The target is a bacterial helix-turn-helix type 11 domain-containing protein.

Target sequence: MQIQREENRKLHGTKEMTKEMTKEMNSAIKMLMKENPMISASEIAKILSVSAESVRYRIKIMKRAGEIQRKGSTKKGRWEIMT

Starting nanobody, numbered sequentially along the chain: QVQLQESGGGLVQPGGSLRLSCAASGSLSRFAVVGWYRQAPGKQREQVATILSSGVILYADSVKGRFTISRDNAKNTVYLQMNSLKPEDTAVYYCNAHEVIPGRPAGESWGQGTQVTVSS

Predicted structure:
């Protein structure tokens, strides 16, 4: 039983965030986008000391949920917080 | 250029408490993100606690419920209250701050670190 729980935890590493941590992470990302609408996922990850994959995943989810959007091209776009 | 100075480290027994301070030489309100990091010998530096200017707070799982970060802009100081300390909390603790300005790369400042030793 312990071995299976350890393996399952390893398989869901980046998905092991609590609902509270997810909410706080989303809010942190949005705040940084509000302060600098041209901020990159890499820069967000550096500032928050989290993986770039986690930031991109959070961004993907928030975009699909309509919480944020990218206006303009991928290279010259700006983040917009939809509230 | 803003300088960060940590203080409050020391030797404490398991279960004890310490309060770390990070004083900024300039206005702390310029920083969108301020946080505490730690590095134990032979390990990578890890995030401990981060506070954003909006009031949003992020904690590492290992310290959540035991550590509390707070920010006093009037005193240009960030605090880390550390309770229920464990030997695994032994590390050099660093203060870090980021200035986020539209259209510019984020500015970053680090303190020199303060040692926390938790030993039975």
């Amino acid at each position: 039983m312990q071995i299976q729980r350890e393996e399952n935890r390893k398989l869901h590493g980046t998905k092991e965030m609590t609902k509270e941590m997810t909410k706080e992470m989303n809010s942190a990302i949005k705040m940084l986008m509000k302060e600098n609408p041209m901020i990159s996922a890499s820069e967000i990850a550096k500032i928050l000391s989290v993986s770039a994959e986690s930031v991109r995943y959070r961004i993907k989810i928030m975009k699909r949920a309509g919480e944020i959007q990218r206006k303009g091209s991928t290279k010259k776009g700006r983040w917009e917080i939809m509230t | 250029q803003v300088q960060l100075q940590e203080s409050g480290g020391g030797l404490v027994q398991p279960g004890g408490s310490l309060r770390l301070s990070c004083a900024a030489s300039g206005s702390l309100s310029r920083f969108a993100v301020v946080g505490w990091y730690r590095q134990a010998p032979g390990k990578q530096r890890e995030q401990v606690a981060t506070i954003l200017s909006s009031g949003v707070i992020l904690y590492a799982d290992s310290v959540k419920g035991r550590f509390t970060i707070s920010r006093d802009n009037a005193k240009n100081t960030v605090y880390l209250q550390m309770n229920s300390l464990k030997p695994e909390d032994t590390a050099v603790y660093y203060c870090n701050a980021h200035e986020v300005i539209p259209g510019r790369p984020a500015g970053e400042s680090w303190g020199q670190g303060t040692q926390v030793t938790v030993s039975s």

All structures and outcomes here are computed predictions, with no experiment behind them.

What happens with L52F, P102Y and R104V, when L52 in CDR2 packs against target A28 and M31, and the two CDR3 residues only graze target N36 and its surroundings? Predicted affinity falls sharply, and no reliable pose emerges. Phenylalanine may crowd the target helix, but any of the three swaps could be responsible.

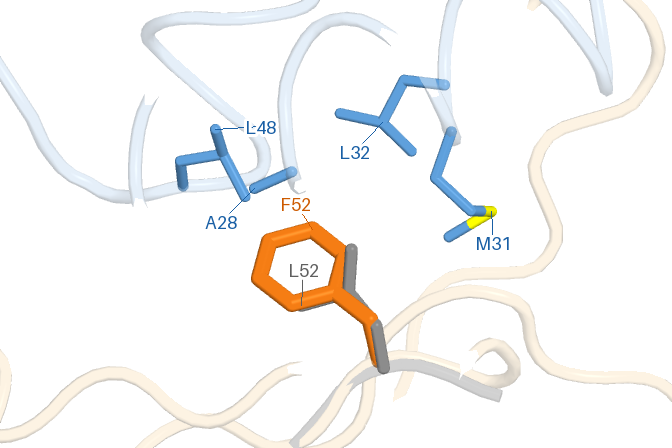
L52F on the earlier pose near target A28, M31, L32 and L48, with the old side chain gray, the new one orange and target residues blue. In every panel, a dashed line is a polar contact in that particular model; the discussion ignores those that don't recur across predictions.

V56 in CDR2 rests on target S27 and A28, so what does V56T do? Predicted affinity rises, and the swap is kept. T56 lies against target E24 and A28, while binder L58 gains target M25. Threonine has valine's shape plus a hydroxyl, which probably suits this partly polar spot.

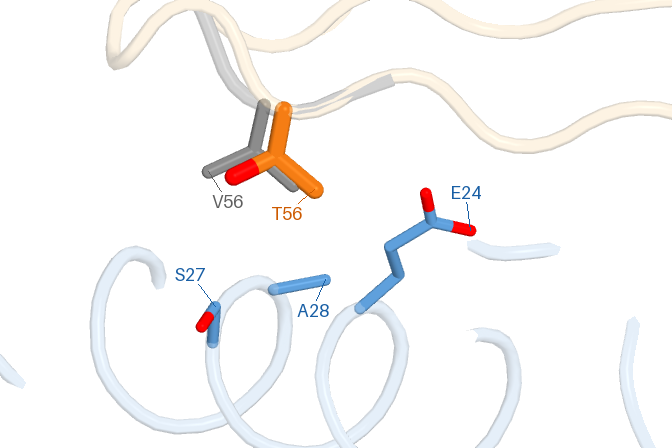
V56T beside target E24, S27 and A28.

How does L58V fare, given that this CDR2 leucine sits on target E24 and M25? There is a large fall in predicted affinity, with no dependable pose. Valine is also hydrophobic but is shorter and branches sooner, so leucine's reach seems to matter.

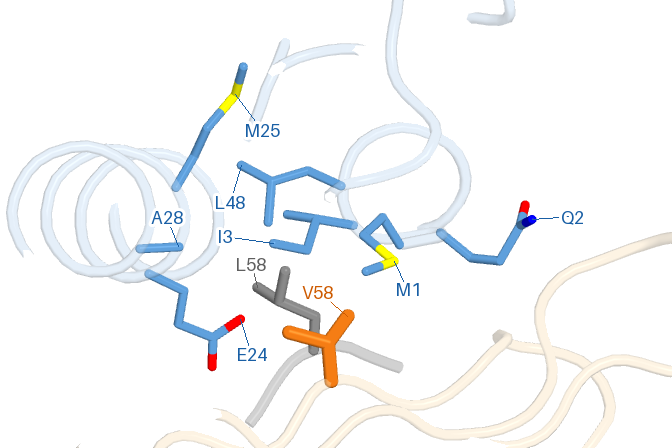
L58V near target E24, M25, A28 and L48.

What about S54Y, G103F and A106E? S54 in CDR2 skims target M31. In CDR3, the G103 backbone hydrogen-bonds to target N36, while A106 makes a backbone bond to target E43 and leans on target I47. Predicted affinity falls steeply, leaving the pose uncertain. Glutamate might be repelled by target E43, though the two new rings could also interfere.

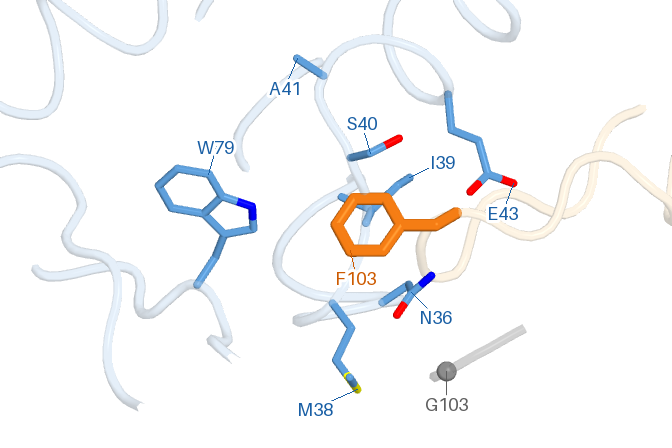
G103F on the earlier pose near target N36, M38 and E43.

What follows from combining L52F, I57D and L58V in CDR2, where the leucines cover target A28, M31, E24 and M25, and I57 brushes target E24? Predicted affinity falls a long way, without a trustworthy pose. L58V did as much alone, so this round says little about the other swaps.

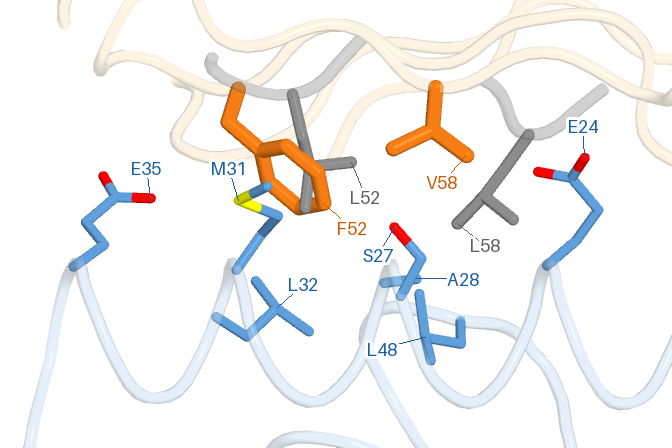
L52F and L58V near target E24, A28, M31 and L48.

How does CDR3 take I101L, G103D and E108K? I101 grazes target E35 and N36, G103 bonds to target N36, and E108 just reaches target K46. The fall in predicted affinity is large, and no clear pose forms. Possible causes, not separated here, are lysine facing target K46 and aspartate near the target's glutamates.

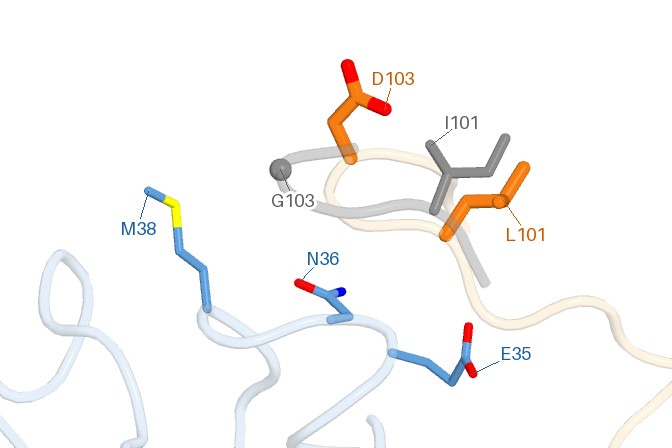
I101L and G103D near target E35, N36 and M38.

What does L52R do by itself, replacing the leucine on target A28 and M31? Predicted affinity falls drastically, and the binder cannot be placed with confidence. A long, charged side chain probably fits badly in this hydrophobic patch, where it would have to give up water.

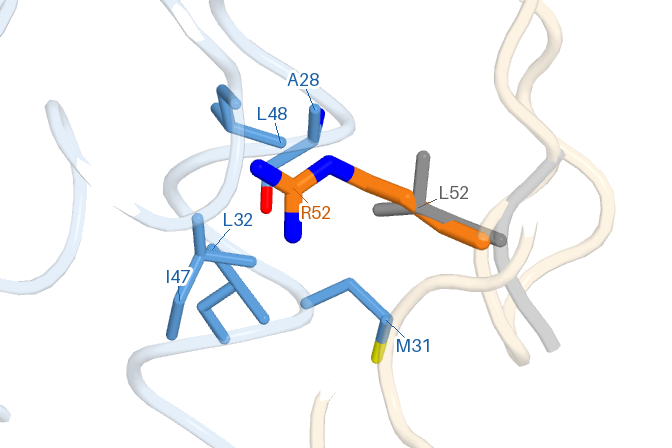
L52R on the earlier pose near target A28, M31, L32, I47 and L48.

What comes of A32R, I57D and R104W? All three positions make glancing contacts: A32 in CDR1 with target M31 and E35, I57 with target E24, and R104 with target N36 and E43. Predicted affinity falls heavily, with no settled pose. Such faint contacts do not explain it, though added bulk or an acid near target E24 might.

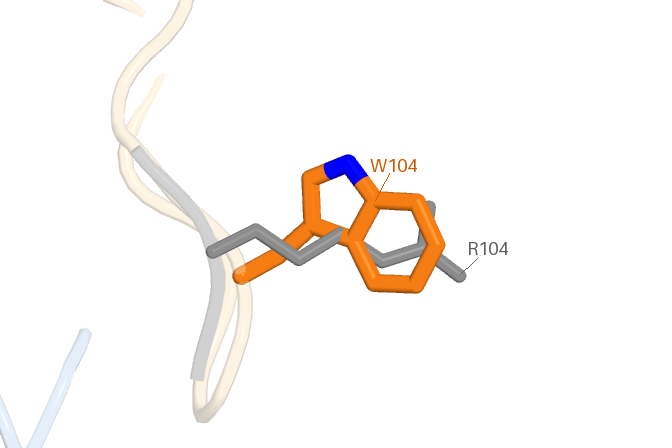
R104W on the earlier pose, with no target residue close enough to draw.

What is the effect of H98Y, I101R and R104L in CDR3? H98 rests on target I47, while I101 skims target E35 and N36, and R104 skims target N36 and E43. Predicted affinity rises, making this the best design so far. Y98 stays on target I47 and R101 remains peripheral. L104 adds a backbone hydrogen bond to target N36, and binder E108 gains a salt bridge with target K46. The loop may be better seated, but no single swap can be credited.

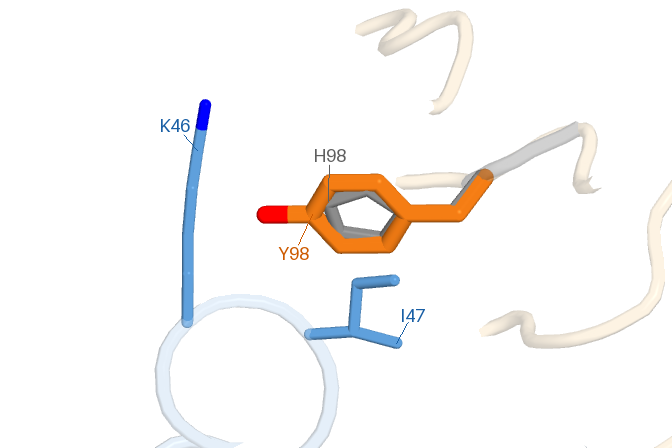
H98Y beside target K46 and I47.

How do F31L, S54D and E99R fare, when F31 in CDR1 and E99 in CDR3 have no lasting target contact and S54 brushes target M31? This round raises predicted affinity, and all three are carried forward. D54 now packs against target M31, while L31 and R99 still make no steady contact. The closer packing may help, as may indirect effects on loop shape.

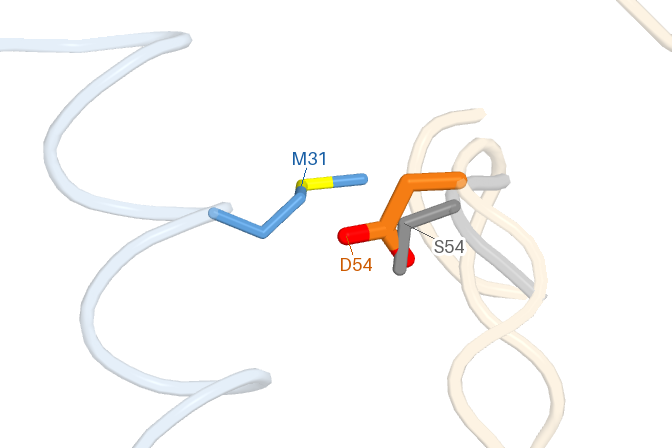
S54D beside target M31.

What does G103P do at the position whose backbone bonds to target N36? Predicted affinity falls sharply as the pose shifts. P103 has no steady contact, and binder A106 loses both target E43 and I47. New links, including binder V100 to target N36 and binder R101 to target E35, do not compensate. Proline restricts the backbone and lacks an amide hydrogen, which likely disrupts the loop's fit.

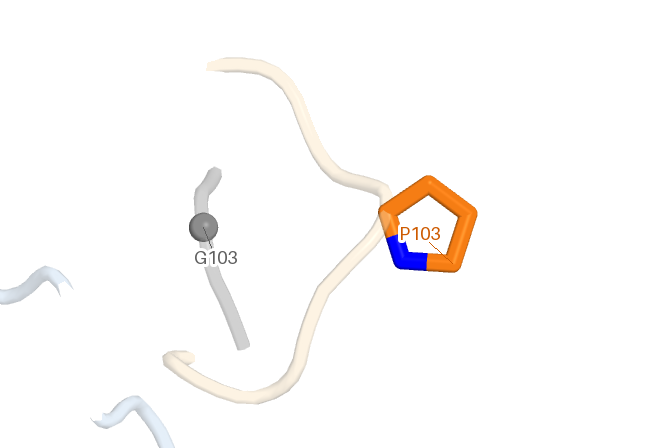
G103P with the old binder laid onto the new pose and no target residue close enough to draw.

What about A32D, D54K and P105G, where A32 grazes target M31 and E35, D54 lies on target M31, and P105 in CDR3 just meets target E43? A steep fall in predicted affinity follows, with no reliable pose. D32 could repel target E35, K54 could repel target K34, and glycine could loosen CDR3, but their effects cannot be told apart.

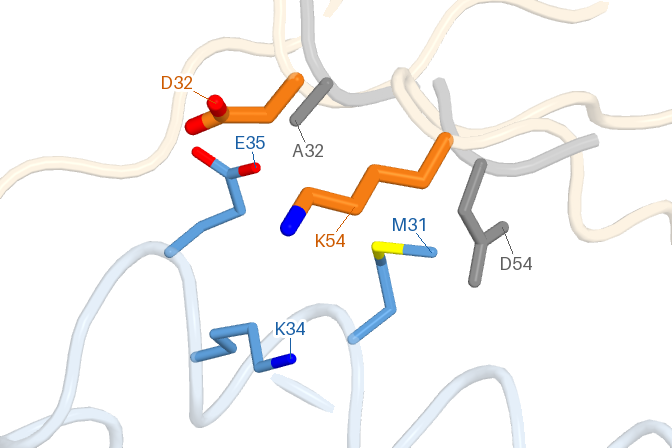
D54K and A32D near target M31, K34 and E35.

Y98 packs against target I47, so what does Y98R bring? Predicted affinity falls. R98 keeps that contact and hydrogen-bonds to the backbone of target I47. Elsewhere, binder L58 moves from target M25 to target L48, and binder Y37 trades packing on target S49 for a hydrogen bond. A ring may cover the target's isoleucine better than a flexible, charged chain does.

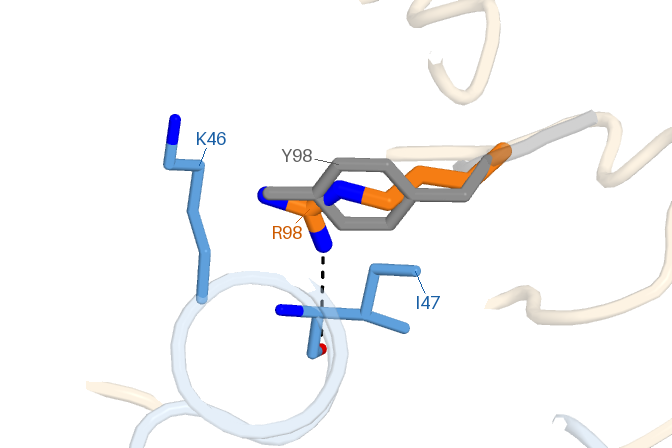
Y98R beside target K46 and I47.

How do L52W, L104T and P105K turn out? L52 sits on target A28 and M31, the L104 backbone bonds to target N36, and P105 brushes target E43. Predicted affinity falls far, and the pose is unresolved. Tryptophan may be too large, in keeping with the earlier trouble at binder position 52, although the CDR3 swaps could contribute.

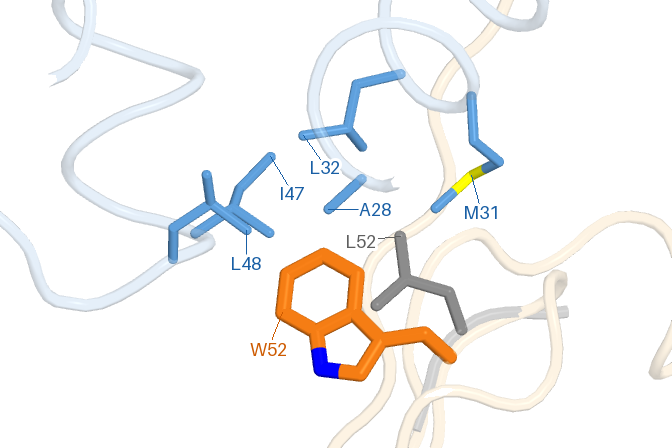
L52W near target A28, M31, L32, I47 and L48.

What happens with L58S, R101I and P105T, when L58 covers target E24 and M25, R101 skims target E35 and N36, and P105 skims target E43? Again predicted affinity falls greatly, with no convincing pose. Serine has even less reach than the valine tried at binder position 58, making it a likely but unproven cause.

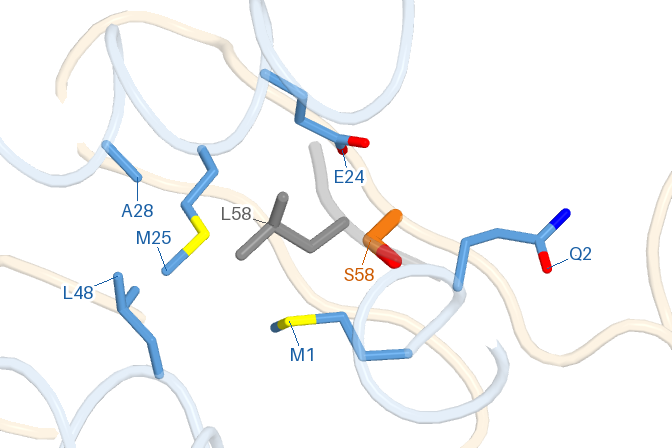
L58S near target E24, M25, A28 and L48.

S53 in CDR2 lightly touches target M31 and E35, so what does S53L change? Predicted affinity holds about level, and the swap is not kept. L53 does pack against target M31, but binder L52 and D54 already contact that methionine, so more cover may add little.

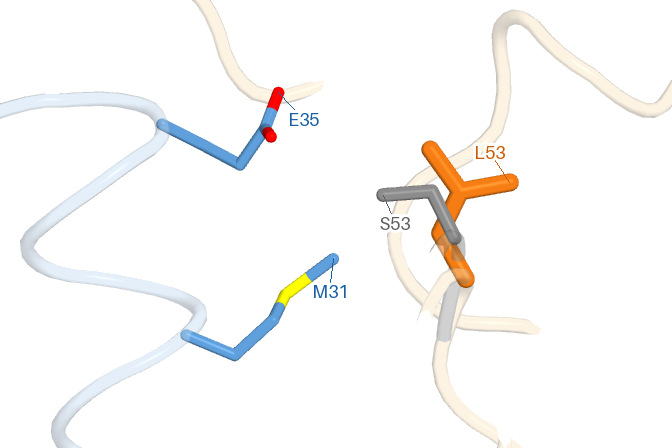
S53L beside target M31 and E35.

What results from A32N, Y98V and G103Y, given that A32 grazes target M31 and E35, Y98 rests on target I47, and G103 bonds to target N36? The round lowers predicted affinity. N32 packs on and hydrogen-bonds to target E35, and V98 still meets target I47. Y103 retains the backbone bond and adds target P37 and M38. However, binder A106 loses target E43 and I47, which may outweigh the gains.

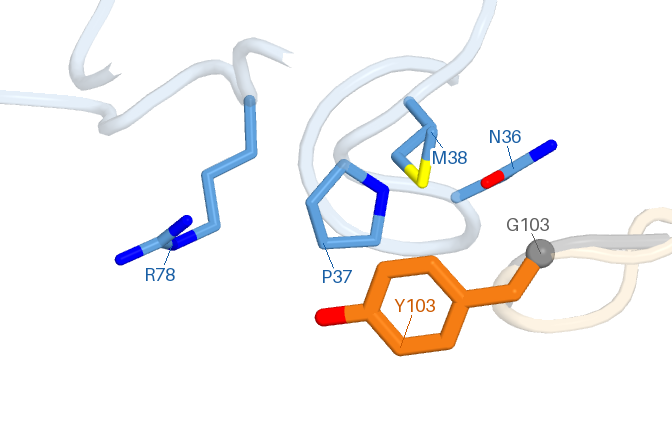
G103Y near target N36, P37 and M38.

What does R30G do in CDR1, where the arginine has no steady target contact? Predicted affinity is essentially unchanged, so the best design so far stands. G30 makes no lasting contact either, suggesting that this side chain matters little to the interface.

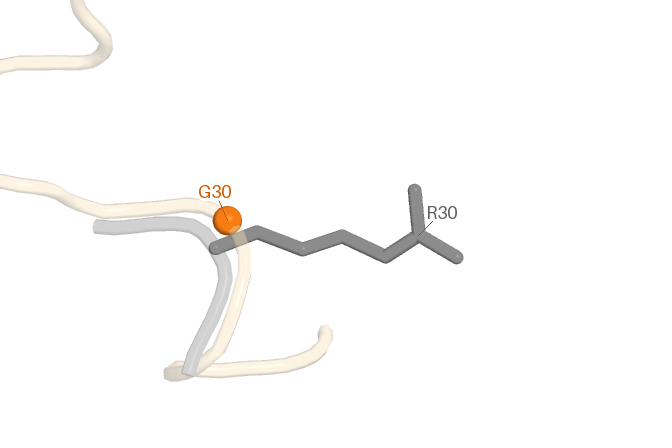
R30G, with no target residue close enough to draw.

The best design overall carries F31L, S54D, V56T, H98Y, E99R, I101R and R104L. Its predicted affinity is far above that of the start, and its interface is modelled with confidence.

Final sequence: QVQLQESGGGLVQPGGSLRLSCAASGSLSRLAVVGWYRQAPGKQREQVATILSDGTILYADSVKGRFTISRDNAKNTVYLQMNSLKPEDTAVYYCNAYRVRPGLPAGESWGQGTQVTVSS

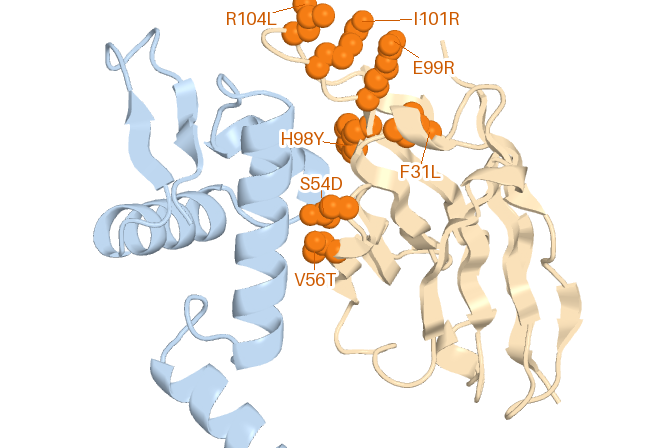
The final complex, with the target pale blue, the binder pale orange and side chains that differ from the start as orange spheres.

The predictions favor moderately sized side chains along the target helix bearing E24, M25, A28 and M31. That means leucine at binder positions 52 and 58, with threonine at 56, and aspartate is accommodated at 54. Avoid shortening L58 or putting arginine at 52. Rings at 52 also fared poorly, though only alongside other swaps.

Around target I47, the predictions favor hydrophobic cover from binder V33, A106 and Y98, with tyrosine preferred to arginine at 98. Binder V100 lies on target E35, and framework Y37 and Q47 rest on target S49.

CDR3 also holds on through its backbone, with binder G103 and L104 bonding to target N36 and binder A106 to target E43. The predictions favor keeping glycine at 103, avoiding proline there, and preserving the contacts of A106 over adding new ones that disturb them.